# A minibinder for a plasmid stabilization protein

The target was a plasmid stabilization protein from unclassified Elusimicrobiota, possibly a single domain of it.

Target sequence: MSPSVRNIHNVQLAPGAVRDLDKIHEPDLSRLQPHILSFEHNPRPHGSLKLKAAIHRVRVGDWRILYAIDDKQQTVTSLRVLRRSERTYKGI

Starting binder: EVNIFRILYEFQEIKQNAKNPEDLLEKFIKFMKKYGKLLSEKKKEEIFGQSLRQIAQNLDEEDREWFFKKLTKEFPKDSDLYFKALFLQ

This is the structural model for those sequences.
């Protein structure tokens, strides 16, 4: 079985992440783009923190991407994109 | 510069709301025409290529063959997306 097939995940956005991203302006929006797209090949990048079960967090500058990994369905879903210190992770 | 997150989310909605493979094909062709002229060739390959793989994963063998056979006609011959669609049949 090819390792590349096992490591590829479908990148998805939850409605909350879309709403968060709509409020983010350049240059931060462009800075976040490669990190979210790269989840396809690297769902657990360096600096990613597992918060519970399938929920993870990674830092990008002043921003934190909260996301879920489902290895069985091969999906990575960005749940929220929040500014540092803005809130605790309520609603996970 | 175009907001790629809106493009990605619109594709998610197309996948969720398509009623059958024919409806999916129609909506996906419109989606590519809407955003293709706004994207560089490299971004088209990245975003639409990701979309093609996701579609293939959700179709059975007969529907996939039909879908990608129809879809290859929408790409320039010998483009990366053309070959990817042939591969996914």
């Amino acid at each position: 079985m090819s390792p590349s097939v096992r490591n590829i995940h479908n990148v998805q956005l939850a409605p909350g992440a879309v709403r968060d991203l709509d409020k983010i302006h350049e240059p931060d929006l462009s800075r976040l783009q490669p990190h979210i797209l790269s989840f396809e090949h690297n769902p657990r990048p360096h600096g990613s923190l597992k918060l519970k079960a399938a929920i993870h967090r990674v830092r990008v500058g002043d921003w934190r991407i909260l996301y879920a990994i489902d290895d069985k369905q091969q999906t990575v879903t960005s749940l929220r994109v929040l500014r540092r210190s803005e809130r605790t992770y309520k609603g996970i | 510069e175009v907001n790629i997150f809106r493009i990605l989310y619109e594709f998610q909605e197309i996948k969720q709301n398509a009623k059958n493979p024919e409806d999916l094909l129609e909506k996906f062709i419109k989606f590519m025409k809407k955003y293709g002229k706004l994207l560089s060739e490299k971004k088209k390959e990245e975003i639409f290529g990701q979309s093609l793989r996701q579609i293939a994963q959700n179709l059975d063998e007969e529907d996939r063959e039909w879908f990608f056979k129809k879809l290859t006609k929408e790409f320039p011959k010998d483009s990366d997306l053309y070959f990817k669609a042939l591969f996914l049949q």

All structures and effects on binding described here were predicted by computer rather than measured.

## The first helix and the loop before it

Step 1 made the edit I4L in the binder's first helix, where Ile4 packed against the target's Gln33 and Leu37. Predicted affinity decreased relative to the starting design, which remained the reference. The model could not place the variant reliably. Leucine is as hydrophobic as isoleucine but branches farther from the backbone, so shape may have mattered here.

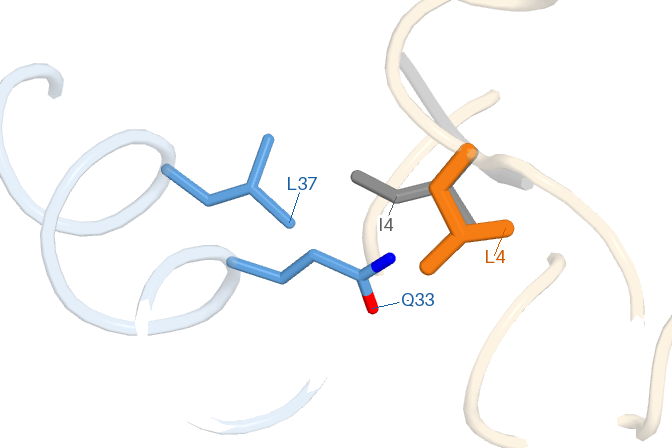
The I4L edit beside target Gln33 and Leu37, with the old side chain in gray, the new one in orange and target residues in blue. Each close-up shows one of several predicted models, with close polar atoms joined by dashes; the description keeps to bonds found in a majority of the models.

Step 2, Q12N, shortened the binder's Gln12, which lay against the target's Gln12 and Leu13 and hydrogen-bonded to the Leu13 backbone. By the model, this variant was less likely to bind. Its position on the target was uncertain, but an amide on a chain one carbon shorter might have failed to reach that strand.

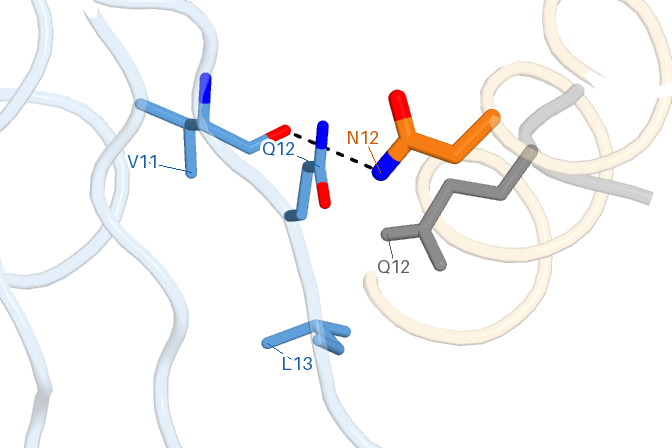
The Q12N edit with target Val11, Gln12 and Leu13.

In step 3, N3M replaced the binder's Asn3, a loop residue resting on target Leu29. Predicted affinity was lower, and no dependable binding arrangement emerged. Methionine might seem a natural partner for leucine, but this position may have needed a compact polar group.

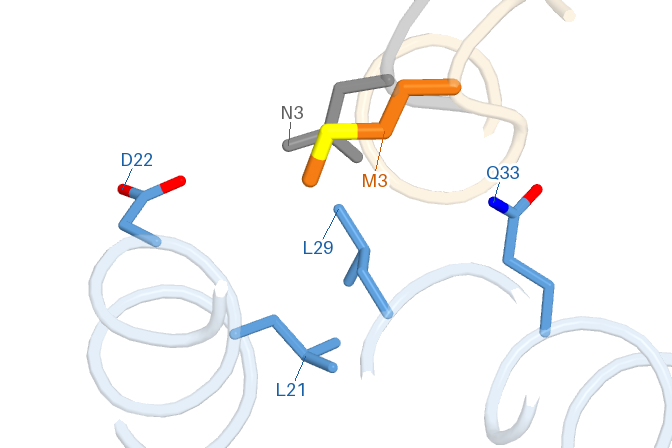
The N3M edit with target Leu21, Asp22, Leu29 and Gln33.

Step 4 tested F5L. The binder's Phe5 sat among the target's Leu13, Leu21, Leu29, Gln33 and Ile36, a mostly hydrophobic pocket. The edit decreased predicted affinity and left the complex poorly defined. Leucine probably filled less of the space than the broad aromatic ring had.

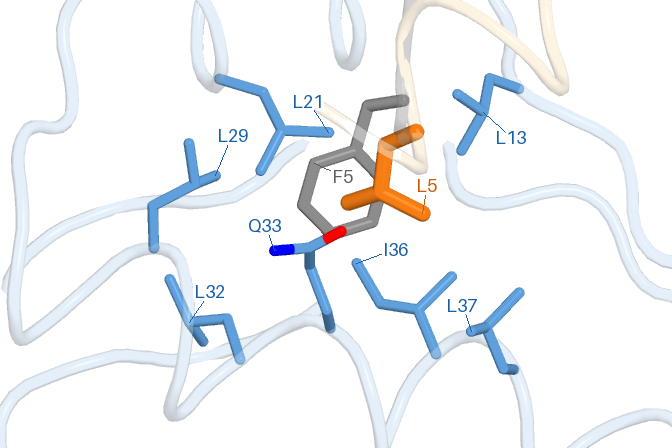
The F5L edit among target Leu13, Leu21, Leu29, Leu32, Gln33, Ile36 and Leu37.

Step 5, I4P, again changed the isoleucine that touched target Gln33 and Leu37. Predicted affinity increased, and this design became the reference. Pro4 touched only Gln33, but other binder residues gained contacts: Asn3 hydrogen-bonded to the target's Leu21 backbone, Lys43 bonded to Gln33, and Gln50 packed on Val11. The binder's Arg53 lost its hydrogen bond to target Asn10. Proline is often comfortable in the first turn of a helix, and it may have steadied the neighboring loop in a useful position.

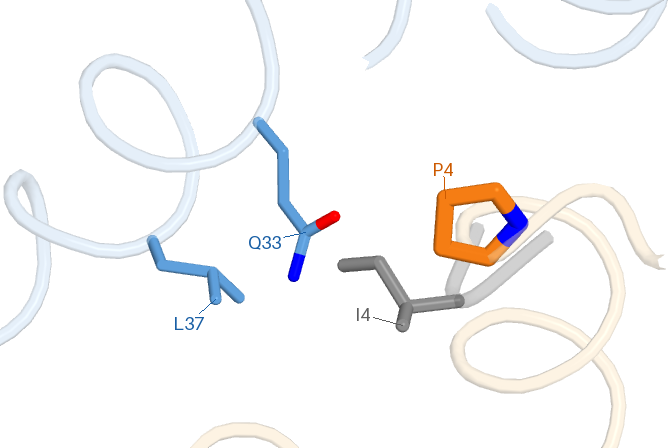
The I4P edit with target Gln33 and Leu37.

Step 6 brought N3S, at a binder asparagine that now both touched target Leu29 and bonded to the Leu21 backbone. The model judged the variant much less likely to bind and gave it no trustworthy placement. Serine is polar too, but it may have been too short to preserve those contacts.

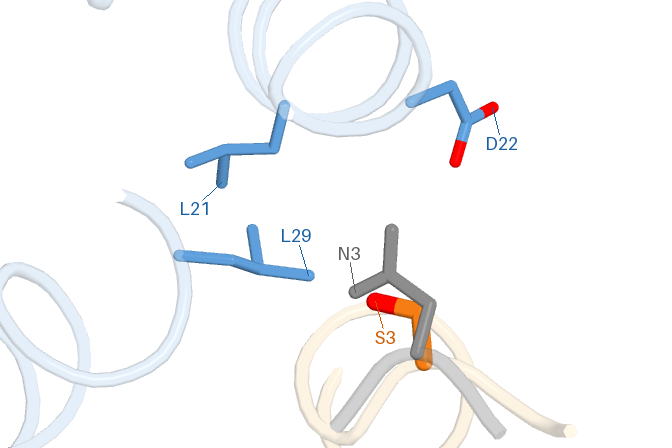
The N3S edit with target Leu21, Asp22 and Leu29.

## Around the target's helices

In step 7, I47L altered the binder's third helix, where Ile47 only grazed target Gln33. Predicted affinity was essentially unchanged, so the edit was not kept. Leu47 packed against target Leu37, a reminder that a new hydrophobic contact need not bring a net gain.

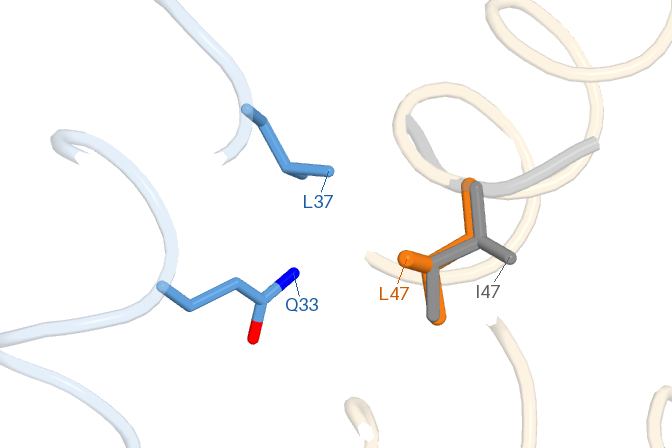
The I47L edit with target Gln33 and Leu37.

Step 8, F5A, removed the ring of the binder's Phe5, whose pocket on the target now also included Leu32. Predicted affinity decreased sharply, and the model could not settle on a complex. Alanine would leave the pocket largely empty. Together with F5L, this suggested that the site needed a large hydrophobic side chain.

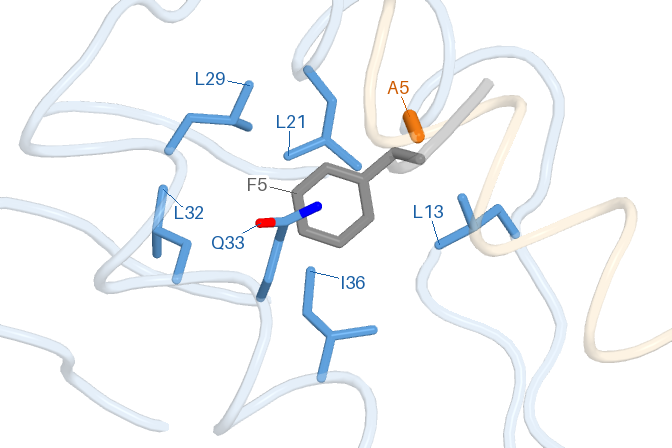
The F5A edit among target Leu13, Leu21, Leu29, Leu32, Gln33 and Ile36.

Step 9 reversed a charge with R6E. The binder's Arg6 had formed a salt bridge with target Asp22. Predicted affinity was far lower, with no reliable bound structure. Glutamate would remove the attraction and set two negative charges side by side, a plausible cause.

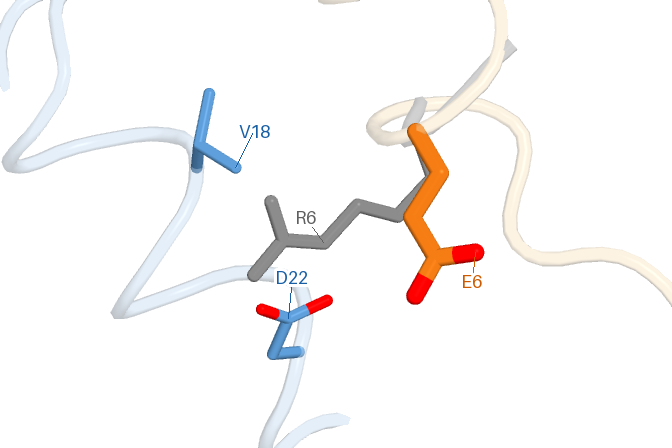
The R6E edit near target Val18 and Asp22, with the variant overlaid on the earlier design's pose.

Step 10, R6F, exchanged the same salt-bridging arginine for an aromatic residue. This variant was much less likely to bind, by the model, and its placement was also uncertain. Phenylalanine carries no charge, so the loss of a partner for target Asp22 seemed costly even without repulsion.

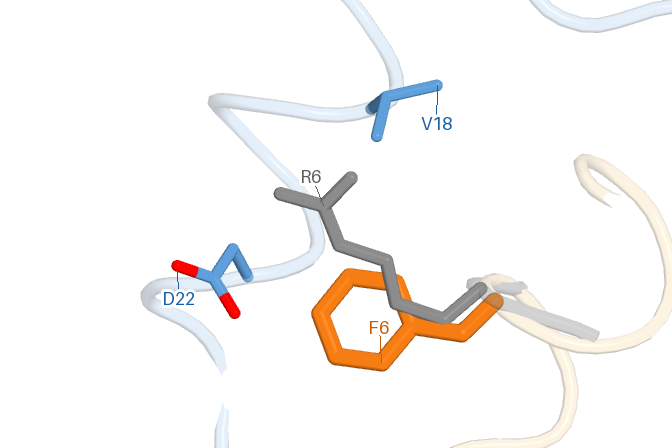
The R6F edit near target Val18 and Asp22.

Step 11 applied N3L to the binder asparagine that contacted target Leu29 and the Leu21 backbone. A large decrease in predicted affinity followed, and the binding geometry was unresolved. Leucine is close to asparagine in size, but its side chain cannot hydrogen-bond. The methionine, serine and leucine results together pointed to a need for both the amide and its particular reach.

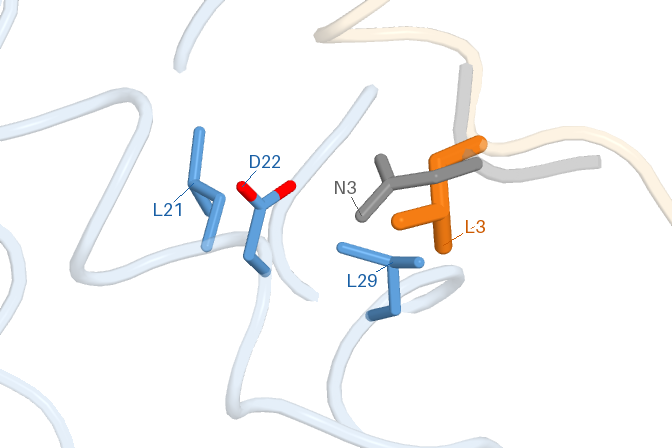
The N3L edit with target Leu21, Asp22 and Leu29.

## The face of the third helix

In step 12, A56L enlarged the binder's Ala56, which had made only faint contact with target Val5. Predicted affinity was lower. The model offered no convincing complex, so the cause was unclear, though leucine may have been too bulky for the gap.

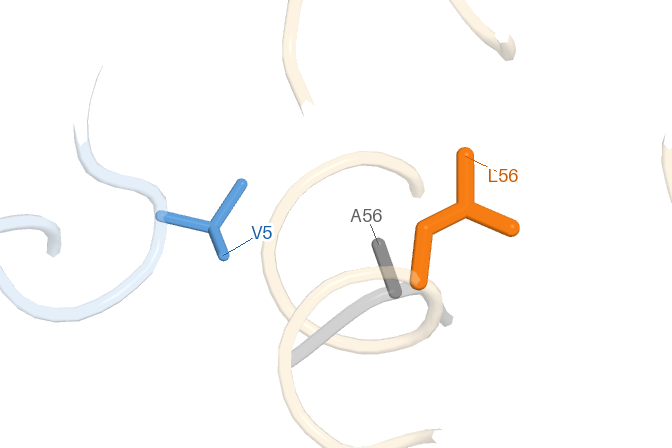
The A56L edit near target Val5, with the variant superimposed on the earlier design's pose.

Step 13 was Q50F. In the reference, the binder's Gln50 packed on target Val11 and Glu40 and hydrogen-bonded to the Leu37 backbone. Predicted affinity increased greatly, making this the new reference. Phe50 gave up the hydrogen bond and packed against all three residues, probably covering the nonpolar surface of Val11 and Leu37 more fully.

The effects spread along the binder. Lys15 gained a hydrogen bond to target Asn10, and Gln54 gained one to the His9 backbone. Pro4 shifted its packing from target Gln33 to Leu29, while Gln57 lost a bond to the Val5 backbone.

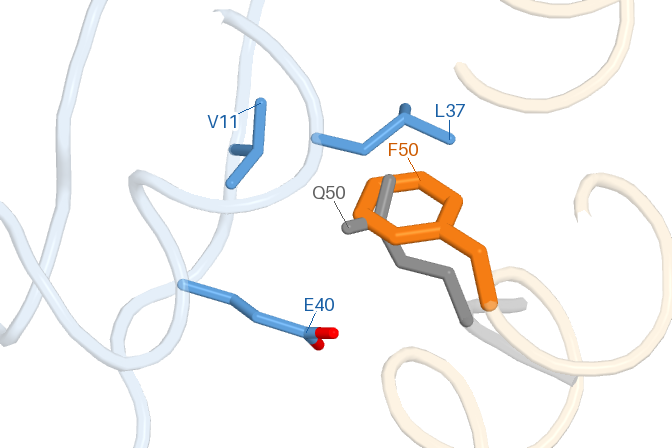
The Q50F edit with target Val11, Leu37 and Glu40.

Step 14, F50M, replaced that ring, packed on target Val11, Leu37 and Glu40, with a flexible hydrophobic chain. Predicted affinity was much lower, so Phe50 stayed. Met50 touched the same three residues, yet the accompanying changes at binder positions 4, 15, 54 and 57 were all reversed. A rigid, flat ring may have seated the binder in a way that neither methionine nor glutamine could.

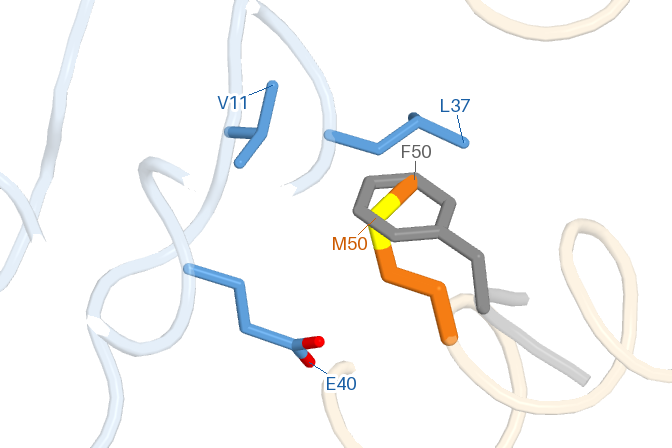
The F50M edit with target Val11, Leu37 and Glu40.

## Polar contacts of the first helix

Step 15 tried R6Q at the binder's salt bridge to target Asp22. The model rated the variant less likely to bind. Gln6 still reached Asp22, through a hydrogen bond, but a neutral amide apparently replaced the charge pair only in part. This agreed with the glutamate and phenylalanine results, as none of the three substitutes was positive.

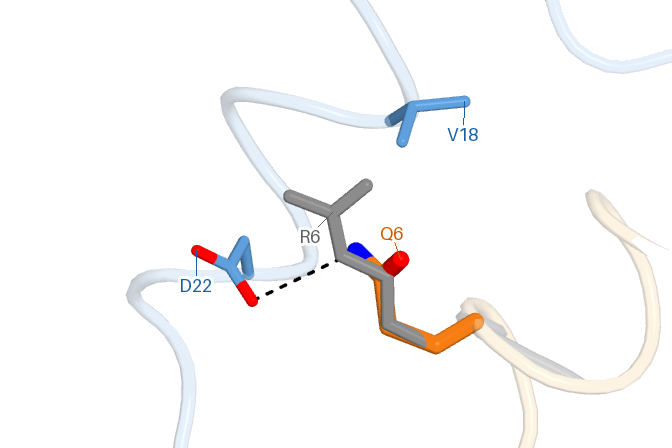
The R6Q edit near target Val18 and Asp22.

In step 16, Q12M changed the binder glutamine that packed on the target's Gln12 and bonded to its Leu13 backbone. Predicted affinity decreased. Met12 touched target Val11, Gln12 and Leu13, and the binder's Tyr9 also reached Leu13. However, the backbone hydrogen bond was gone, as was the packing of binder Pro4 on Leu29 and Ala56 on Val5. Taken with Q12N, this suggested that the position needed an amide at glutamine's length.

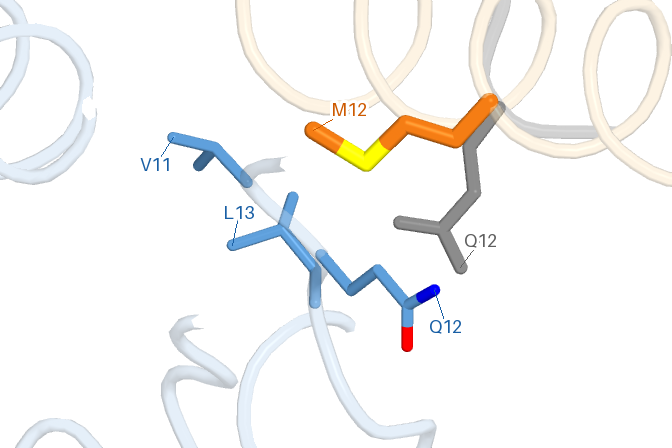
The Q12M edit with target Val11, Gln12 and Leu13.

## Beside the target's Ile8 loop

Step 17 introduced Q57Y. The binder's Gln57 packed on target Val5 and Ile8 and hydrogen-bonded to the Ile8 backbone. Predicted affinity stayed about the same, and the reference stood. Tyr57 kept those contacts, added packing on target Asn10 and Gln74, and hydrogen-bonded to Gln74. Meanwhile binder Pro4 lost touch with Leu29 and Ala56 with Val5, which may have offset the gains.

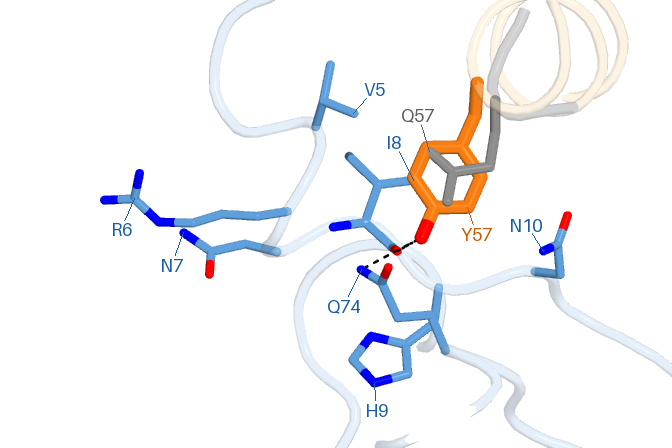
The Q57Y edit with nearby target residues, including Val5, Ile8, Asn10 and Gln74.

Step 18, Q57K, started from the same glutamine beside target Val5 and Ile8. Predicted affinity was higher, and the edit was kept. Lys57 retained the Ile8 backbone bond, packed along target Ile8, His9, Asn10 and Gln74, and hydrogen-bonded to Gln74. It no longer touched Val5, but the binder's Arg53 now did. The slender lysine chain may have reached Gln74 with less disturbance than tyrosine, since the Pro4 and Ala56 contacts survived.

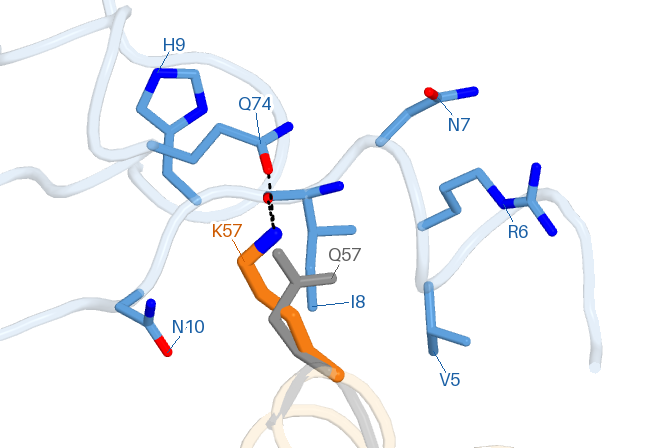
The Q57K edit with nearby target residues, including Val5, Ile8, His9, Asn10 and Gln74.

## What the target wants from a binder

The best design carried I4P, Q50F and Q57K. Its predicted affinity was far higher than that of the starting design, and its interface was modelled with confidence.

Final binder: EVNPFRILYEFQEIKQNAKNPEDLLEKFIKFMKKYGKLLSEKKKEEIFGFSLRQIAKNLDEEDREWFFKKLTKEFPKDSDLYFKALFLQ

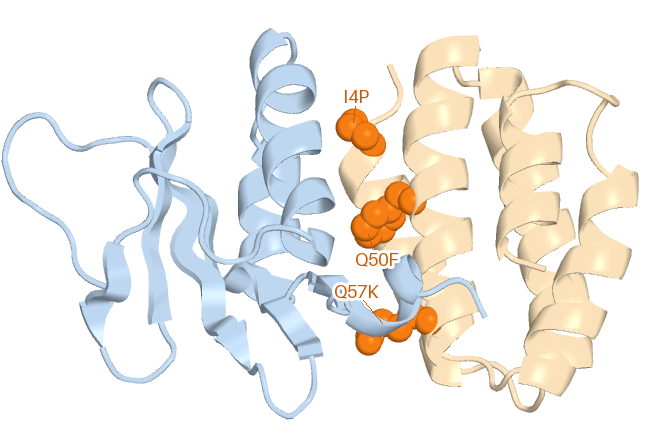
The whole final complex, with the target in pale blue, the binder in pale orange and side chains that differ from the start as orange spheres.

The predictions favored two aromatic anchors on the binder: Phe5 in the pocket lined by target Leu13, Leu21, Leu29, Leu32, Gln33 and Ile36, and Phe50 against Val11, Leu37 and Glu40. They also favored proline at binder position 4, near the start of the first helix.

Around these anchors, the model preferred polar side chains of the right reach and charge. The binder's Asn3 and Gln12 met the target backbone at Leu21 and Leu13, respectively. Its Arg6 paired with Asp22, and its Lys57 linked the Ile8 backbone with Gln74. Other contacts, including binder Tyr9 on target Val18 and the salt bridge from binder Arg53 to target Glu40, were never tested by an edit.

The predictions argued against replacing either phenylalanine with a smaller or more flexible chain, shortening the amides at binder positions 3 and 12 or making them hydrophobic, removing the positive charge at 6, and placing leucine at 4 or 56. Leucine at 47 and tyrosine at 57 were tolerated, but their new contacts brought no clear predicted benefit.